The target was a bacterial DinB-like domain-containing protein, or possibly one domain of it, with the sequence: MSQNEIQRIDDQIRRAFEGPAWHGPAVKEVLLGVDAKLASARPIAKAHSIWEITLHINIWHVGVRKRLQGEIVDLSLQEEWPPADSSQEAWNDLLRRLQESYDALRKEVLRHSDEELSRLAPGSKETLYATLHGLIQHDLFHAGQIAVFKKSVT

The starting design was a minibinder of 66 residues: MTEEQKKIVKEIGLLALLLASVAHDFGFRVGAMGMNLPDEEKQETADKMKEIIEDIKEELEELEKA

Computed backbone of the complex, before any changes:
């Protein structure tokens, strides 16, 4: 089974998370030097913190992987924005889980074929192709958001 | 610019990013994830965006006074 598009998608997932990205920092790059104190800051009271944004990225890595495995995943607003913690240990654990969810997502993507990309994601109006590119764009958007928040407090 | 003006402009920029993130989060759920969202959730998103727009308007008024 052909995997030319699967390989291109996997490369883009890697670039969005690890880098390099053409315009700015990837998720891991933007999180370098972020500790629990910075992650908890709210430069705008109504906005999510870096910690909450990082949890949000992680839960969608997990959610998209589950969709690739055939599960229907329709996260509520509460579910996709899990509550943050405040300790340095909890922050380090989140960064570990983020790496793990990313690694697991890539492994699952690479188990798929190009032909499967035109199928609808389970319970969704969108193809797996659109779902995976949407995930890449989601990581990049939030990496940019974090980058701006970091500069706003330094 | 004065320090007060710089602070107001920075706040407007962060509010604009917040507005974009709310739109992005909604678009991701409906678009890329293809979810069928109830009308209540659509209304909540619209209300949140309207609130942020009002916050931006308030900051622009403060900038005019500064």
């Amino acid at each position: 089974m052909s995997q030319n598009e699967i390989q291109r998608i996997d490369d883009q997932i890697r670039r969005a998370f690890e880098g390099p990205a053409w315009h700015g920092p990837a998720v891991k790059e933007v999180l370098l030097g972020v500790d629990a104190k910075l992650a908890s800051a709210r430069p705008i009271a109504k906005a999510h913190s870096i910690w909450e944004i990082t949890l949000h990225i992680n839960i969608w890595h997990v959610g998209v992987r589950k969709r690739l495995q055939g599960e229907i995943v329709d996260l509520s607003l509460q579910e996709e924005w899990p509550p943050a913690d405040s300790s340095q240990e909890a922050w380090n654990d989140l960064l570990r889980r983020l790496q793990e969810s990313y690694d697991a997502l890539r492994k699952e993507v690479l188990r798929h074929s190009d032909e499967e990309l035109s199928r609808l994601a389970p319970g969704s109006k969108e193809t797996l192709y659109a779902t995976l590119h949407g995930l890449i764009q989601h990581d990049l958007f939030h990496a940019g958001q974090i980058a701006v928040f970091k500069k706003s407090v330094t | 610019m004065t320090e007060e003006q710089k602070k107001i402009v920075k706040e407007i920029g962060l509010l604009a990013l917040l507005l974009a993130s709310v739109a992005h989060d909604f678009g991701f759920r409906v678009g890329a994830m293809g979810m069928n969202l109830p009308d209540e959730e659509k209304q909540e998103t619209a209300d949140k965006m309207k609130e942020i727009i009002e916050d931006i308007k308030e900051e622009l008024e403060e900038l005019e006074k500064a």

Every structure and outcome here reflects a computed view of the interface, and none was measured in a laboratory.

The first round made two swaps in the binder's first helix, leucine 18 to tyrosine and arginine 29 to phenylalanine. Leu18 had rested against the target's Ile44, Lys46 and Ala47, while Arg29 had formed a salt bridge with target Glu80, hydrogen-bonded to the Leu75 backbone and touched Leu77. The pair was predicted to be very damaging and gave no reliable binding arrangement. Phenylalanine cannot make arginine's polar bonds, although either swap could have been responsible.

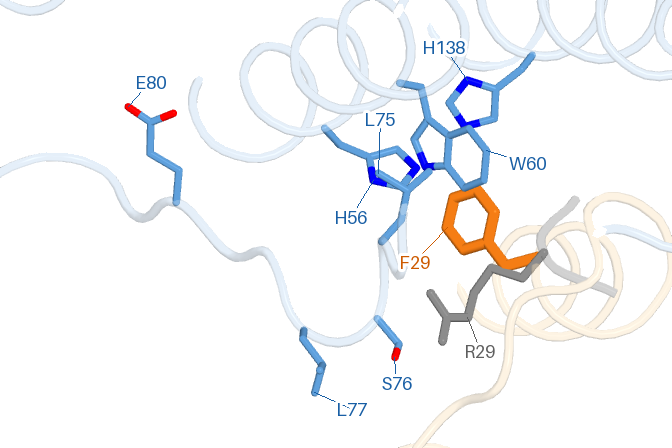
Arginine 29 to phenylalanine, with the old side chain in gray, the new one in orange, and target residues including Leu75, Leu77 and Glu80 in blue. Dashes in these pictures mark polar contacts in a single prediction; the description keeps to bonds found in a majority of the models.

Again from the starting design, the second round changed serine 21 to isoleucine and histidine 24 to phenylalanine. Both old residues had touched target Phe141, and His24 had also met target His138. Predicted binding fell sharply, and the binder could not be placed with confidence. Larger, nonpolar side chains may have suited this partly polar patch poorly.

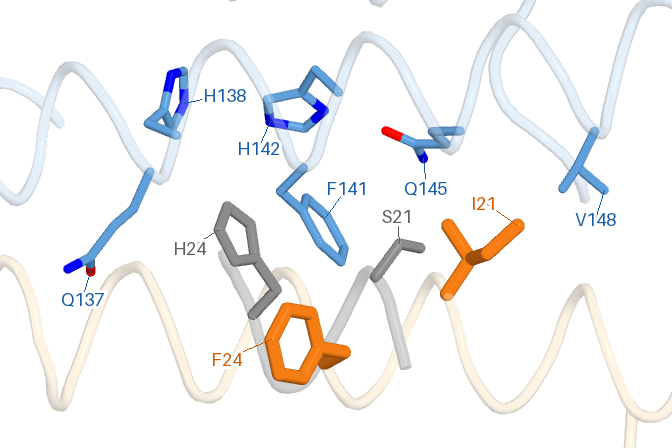
Serine 21 to isoleucine and histidine 24 to phenylalanine, near target His138, Phe141 and Gln145.

The third round changed only leucine 18 to glutamate, at the position that had lain against target Ile44, Lys46 and Ala47. This swap was predicted to boost binding greatly, and the variant became the working design. Glu18 kept the Ala47 contact and hydrogen-bonded to both the backbone and side chain of target His48. Binder Ser21 gained a hydrogen bond to target Gln145, and binder Glu11 and Leu14 gained contacts with target Ile44 and Pro43, respectively, while binder Lys10 left target Ser152 and binder Glu51 lost its salt bridge to target Lys46. A polar partner for His48 plausibly helped, though the surrounding shifts may also have mattered.

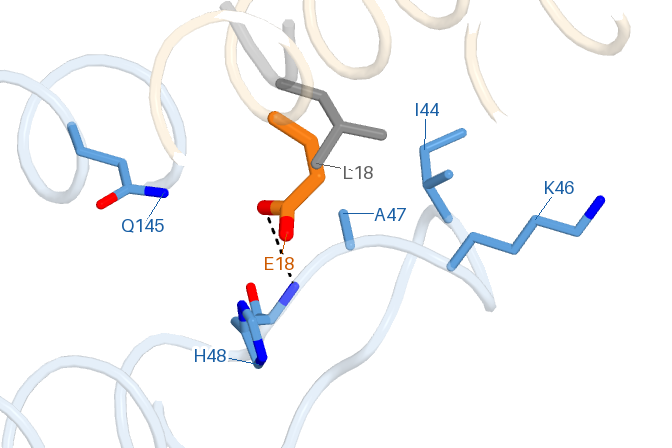
Leucine 18 to glutamate, beside target Ile44, Lys46, Ala47 and His48.

Next came serine 21 to tyrosine, replacing a residue that had touched target Phe141 and bonded to Gln145. The variant was predicted to bind far more weakly than the working design. No dependable complex emerged, perhaps because the rigid ring was too large for the space.

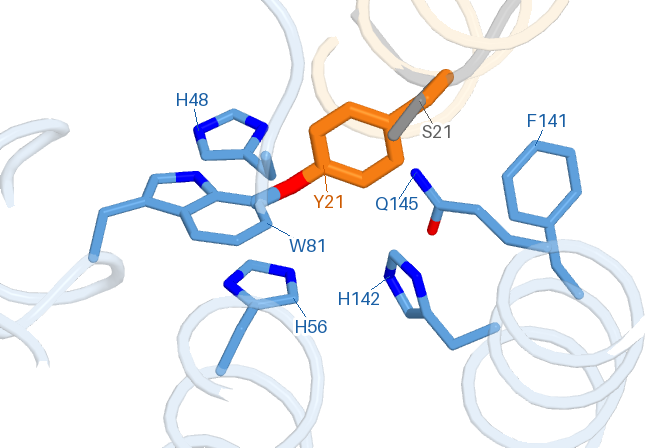
Serine 21 to tyrosine, among target His48, Trp81, Phe141 and Gln145.

The fifth round combined arginine 29 to methionine with alanine 32 to serine. Arg29 had engaged target Leu75, Leu77 and Glu80, and Ala32 had sat against target Gly134. Together the swaps were predicted to be very harmful, leaving the binder's position uncertain. Loss of arginine's charge and hydrogen bonding was a likely cause, but the serine was not tested alone.

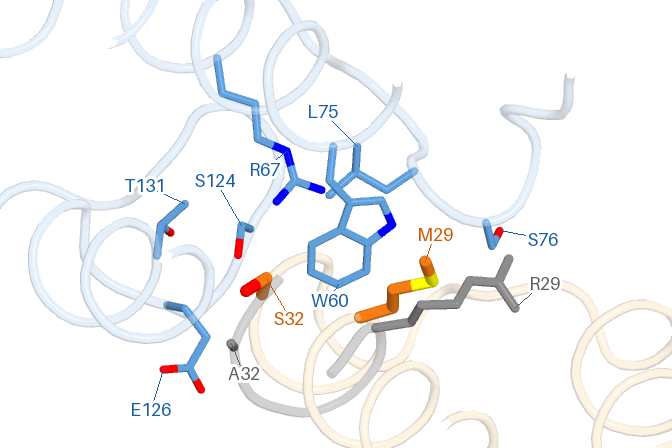
Arginine 29 to methionine and alanine 32 to serine, with target Trp60, Arg67, Leu75 and Thr131.

In the sixth round the swaps were leucine 14 to phenylalanine and methionine 35 to arginine. Leu14 had nestled among target Pro43, Ile44, Phe149 and Ser152, while Met35, in the binder's loop, had touched target Asp74. The combination was predicted to diminish binding severely. No trustworthy arrangement was found; the ring may have crowded the leucine's niche, outweighing any attraction between the new arginine and Asp74.

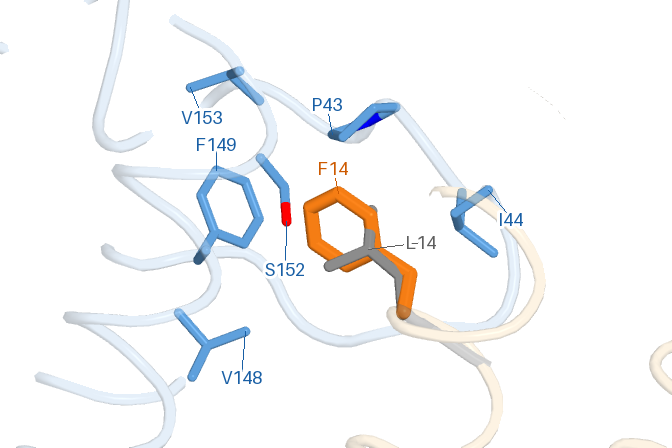
Leucine 14 to phenylalanine, among target Pro43, Ile44, Phe149 and Ser152.

The seventh round paired serine 21 to glycine with asparagine 36 to tyrosine. Ser21 had contacted target Phe141 and Gln145, and the binder's loop residue Asn36 had hydrogen-bonded to target Lys125. The result was predicted to bind more weakly. Gly21 only grazed the serine's partners, and Tyr36 lay against Lys125 without the bond. Either lost hydrogen bond could have contributed, as could glycine's tendency to loosen a helix.

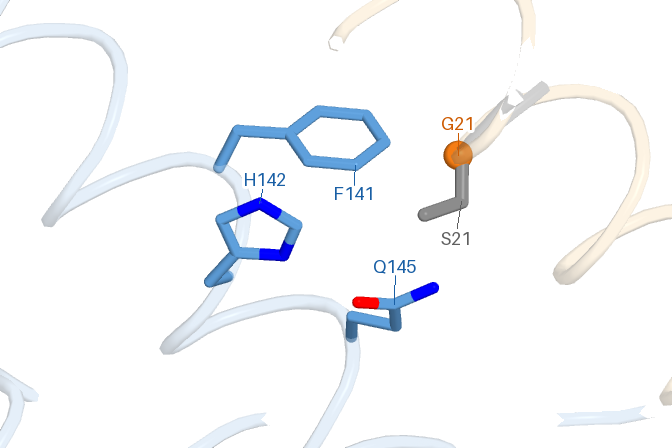
Serine 21 to glycine, facing target Phe141, His142 and Gln145.

Serine 21 to glutamine was then tried with methionine 33 to alanine. Ser21 had met target Phe141 and Gln145, whereas Met33, at the end of the binder's first helix, had fitted among target Trp60, Val64, Arg67 and Thr131. A large loss of binding was predicted, with no credible placement of the binder. Alanine probably left the methionine's pocket unfilled, though glutamine may have shared the blame.

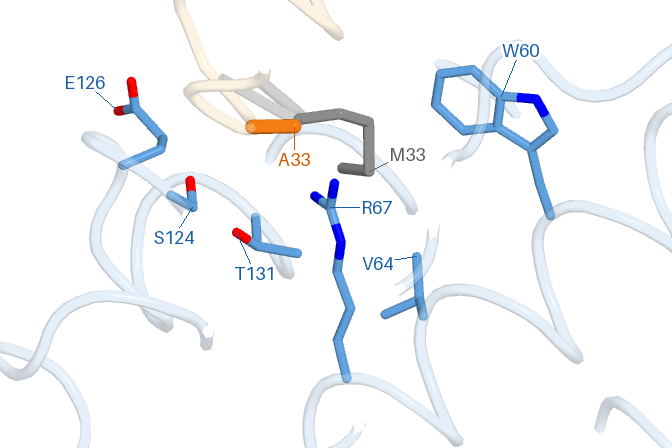
Methionine 33 to alanine, with target Trp60, Val64, Arg67 and Thr131.

The ninth round introduced histidine 24 to methionine and arginine 29 to tyrosine. His24 had leaned on target His138 and Phe141, and Arg29 had bonded to target Leu75 and Glu80. These swaps were predicted to be highly damaging, and the interface could not be modelled reliably. As in the earlier variants lacking Arg29, the missing salt bridge was a reasonable suspect.

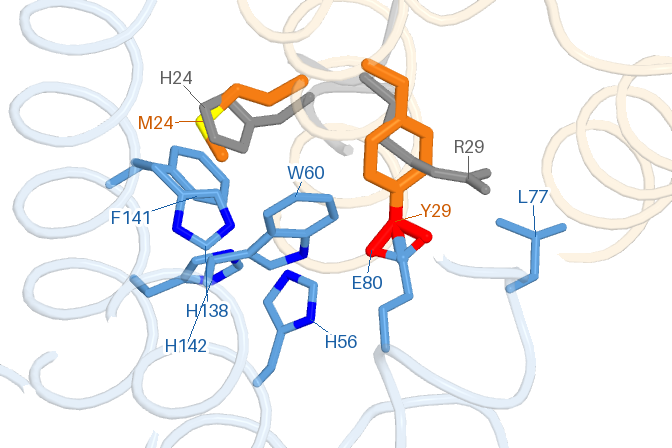
Histidine 24 to methionine and arginine 29 to tyrosine, near target Leu77, Glu80, His138 and Phe141.

The tenth round made a single swap, alanine 32 to asparagine, where the binder had touched target Gly134. It was predicted to be tolerated, with no clear gain, and was not carried forward. Asn32 kept that contact and added a hydrogen bond to the backbone of target Ala130. The bond may merely have repaid the cost of stripping water from the amide.

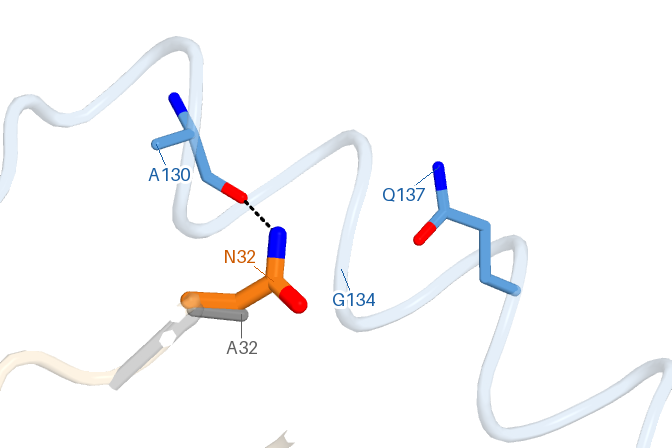
Alanine 32 to asparagine, beside target Ala130, Gly134 and Gln137.

In the eleventh round, methionine 33 to glutamine altered the side chain that had lain among target Trp60, Val64, Arg67 and Thr131. The swap was predicted to be harmful. Gln33 still touched Trp60 and made new hydrogen bonds to Arg67 and the Thr131 backbone, but it lost the rest of the methionine's packing, including Val64. Since the side chains are similar in length, this pocket appeared to favor hydrophobic contact over extra polar bonds.

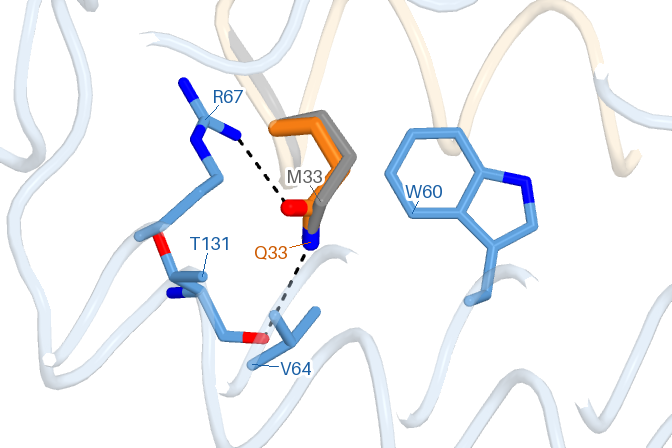
Methionine 33 to glutamine, among target Trp60, Val64, Arg67 and Thr131.

The twelfth round changed phenylalanine 28 to leucine and glutamate 41 to lysine. Phe28 had pressed against target Trp60, Gly134 and His138, and Glu41, on the binder's second helix, had touched target Leu77. Much weaker binding was predicted, without a well-defined complex. Leucine may have been a poor substitute for a broad ring between aromatic neighbors, but the charge reversal could also have mattered.

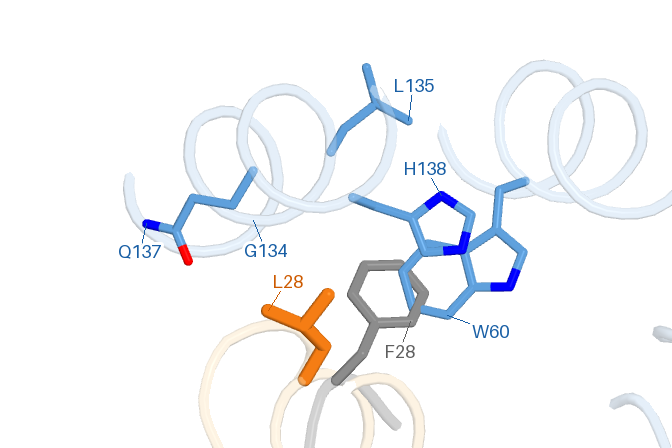
Phenylalanine 28 to leucine, with target Trp60, Gly134 and His138.

The thirteenth round coupled glutamate 11 to lysine with glutamate 18 to leucine, the latter restoring the starting residue. Glu11 had touched target Ile44, and Glu18 had met target Ala47 and bonded to His48. The pair was predicted to be harmless but no improvement, so the working design stood. Lys11 only brushed Ile44, Leu18 regained its original contacts, and the hydrogen bonds to target His48 and Gln145 disappeared. Given the third round, the contacts did not explain this result. Lysine may have compensated, or those bonds may have mattered less than they seemed to.

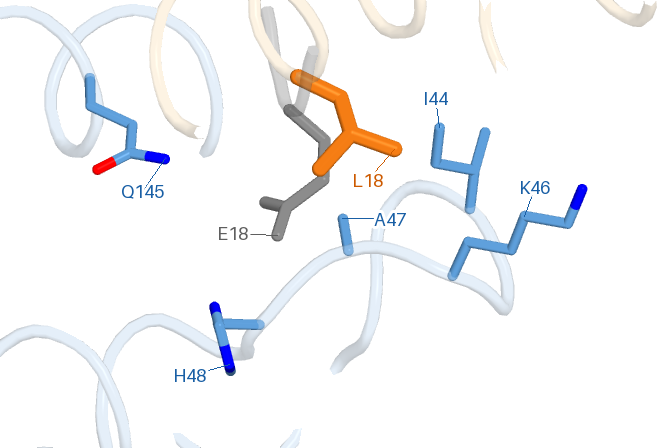
Glutamate 18 to leucine, beside target Ile44, Lys46, Ala47 and His48.

Glutamate 11 to lysine recurred in the fourteenth round, now with serine 21 to glutamate. Glu11 had rested on target Ile44, and Ser21 had contacted target Phe141 and Gln145. The combination was predicted to be advantageous, and both swaps entered the working design. Lys11 stayed against Ile44, while Glu21 hydrogen-bonded to target His48 and Gln145 and reached Trp81. Binder Glu18 gave up its bonds to His48, and binder Glu51 regained its salt bridge with target Lys46. A flexible, acidic side chain at position 21 seemed well suited to linking His48 and Gln145, although its effect was not isolated from that of Lys11.

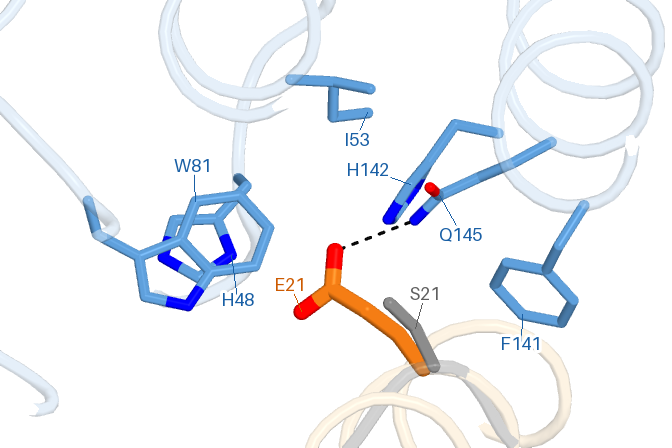
Serine 21 to glutamate, among target His48, Trp81, Phe141 and Gln145.

The fifteenth round tried aspartate 25 to arginine with arginine 29 to tryptophan. Asp25 had sat near the like charge of target Glu80, the salt-bridge partner of Arg29. The swaps were predicted to diminish binding greatly, and no convincing arrangement remained. Any relief of repulsion at position 25 apparently could not offset the added bulk or the loss of Arg29.

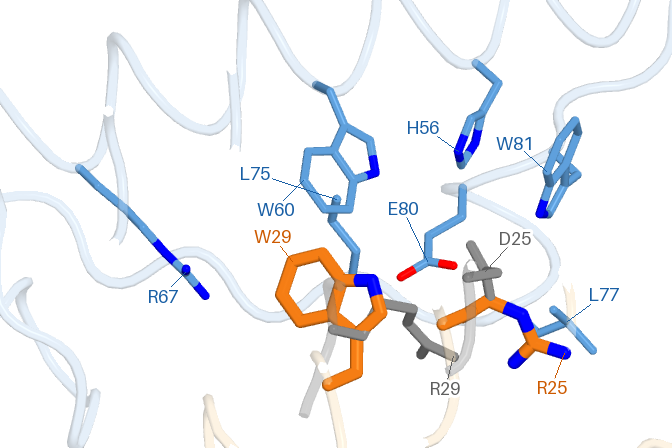
Aspartate 25 to arginine and arginine 29 to tryptophan, near target Trp60, Leu75, Leu77 and Glu80.

In the sixteenth round, phenylalanine 26 to tyrosine accompanied glutamate 51 to glutamine. Phe26 had made no consistent contact with the target, while Glu51, on the binder's second helix, had paired with target Lys46. This variant was predicted to bind more tightly and became the working design. Neither new residue touched the target steadily, so the contacts left the gain unexplained. An effect on the binder's own fold or overall charge was possible, and the salt bridge appeared dispensable.

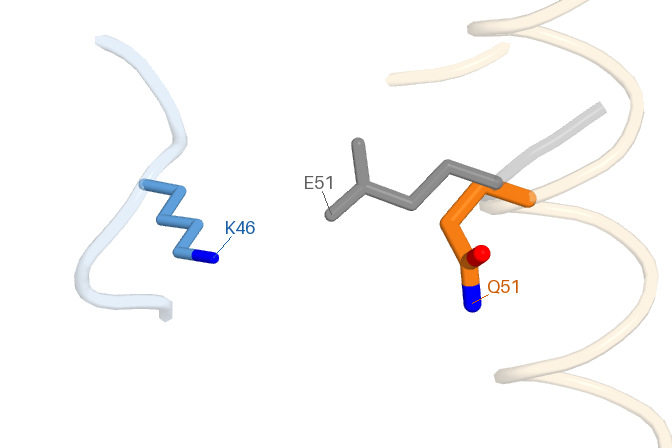
Glutamate 51 to glutamine, shown with target Lys46.

The seventeenth round changed glutamate 21 to arginine and methionine 33 to lysine. Glu21 had bonded to target His48 and Gln145 and touched Trp81 and Phe141, and Met33 had filled the pocket by target Trp60 and Val64. The pair was predicted to be severely damaging, and the binder had no reliable position. Arginine lacks glutamate's ability to accept hydrogen bonds with its side chain, and lysine would bring a positive charge close to target Arg67, so either could have been at fault.

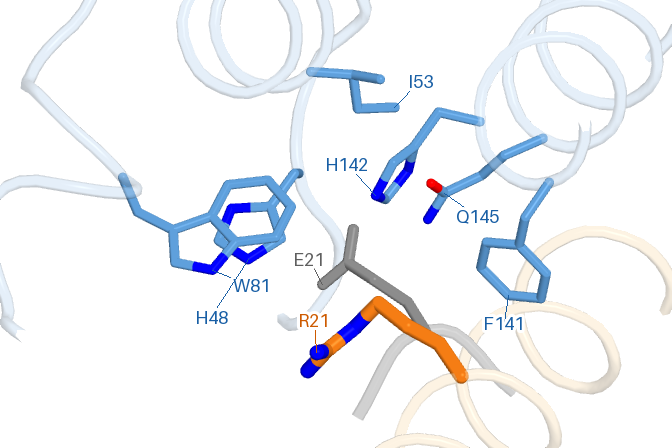
Glutamate 21 to arginine, with target His48, Trp81, Phe141 and Gln145.

The eighteenth round combined leucine 14 to threonine with leucine 17 to threonine. Leu14 had touched target Pro43, Ile44 and Ser152, and Leu17 had lain along target Gln145 and Val148. Binding was predicted to be far weaker, and no dependable complex was obtained. Threonine is shorter, more polar and less favorable in a helix, so the swaps probably eroded this hydrophobic patch.

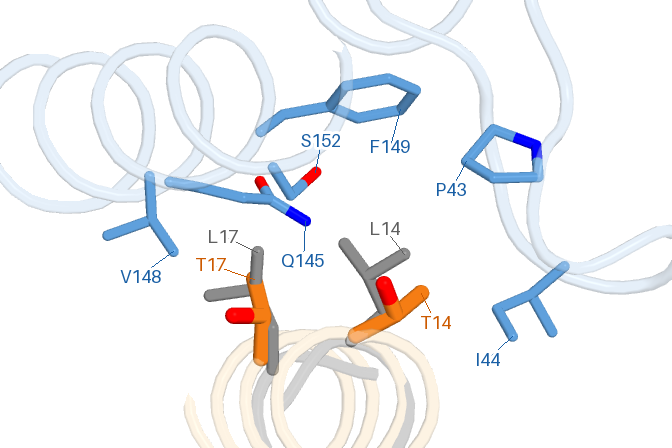
Leucine 14 to threonine and leucine 17 to threonine, overlaid on the earlier design's pose, near target Pro43, Ile44, Gln145 and Val148.

The best design overall was that of the sixteenth round, predicted to bind far more tightly than the start and modelled with a confident interface. It carried glutamate 11 to lysine, leucine 18 to glutamate, serine 21 to glutamate, phenylalanine 26 to tyrosine and glutamate 51 to glutamine.

Its sequence was: MTEEQKKIVKKIGLLALELAEVAHDYGFRVGAMGMNLPDEEKQETADKMKQIIEDIKEELEELEKA

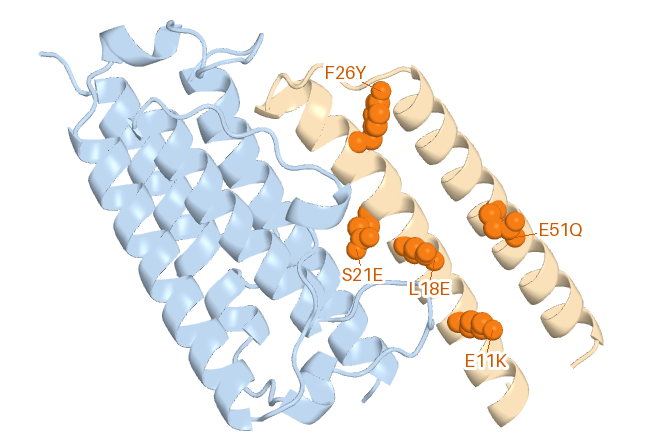
The whole final complex, with the target in pale blue, the binder in pale orange and the side chains that differ from the start as orange spheres.

Taken together, the predictions favored a binder whose first helix carried most of the interface, with hydrophobic groups on either side of a polar center. On one side, binder Leu14 and Leu17 covered the surface around target Ile44 and Val148. On the other, binder Phe28 and Met33 met target Trp60 and its neighbors. Between them, the predictions favored a glutamate within reach of target His48, supplied from binder position 18 or 21, with both present in the best design. They also favored keeping binder His24 against target His138 and Phe141, and binder Arg29 bonded to target Glu80 and the Leu75 backbone. The case for Leu14, Leu17, His24, Phe28 and Arg29 rested on paired swaps and was therefore less direct than that for Met33.

The predictions argued against a bulky ring at binder position 21 and, less directly, against isoleucine, glycine, glutamine or arginine there. They likewise disfavored a polar or shortened residue at 33, an uncharged one at 29, and small polar residues at 14 and 17. Position 32 accepted either alanine or asparagine, and position 51 needed no salt bridge. Extra hydrogen bonds did not by themselves improve predicted binding, least of all when they came at the expense of hydrophobic packing.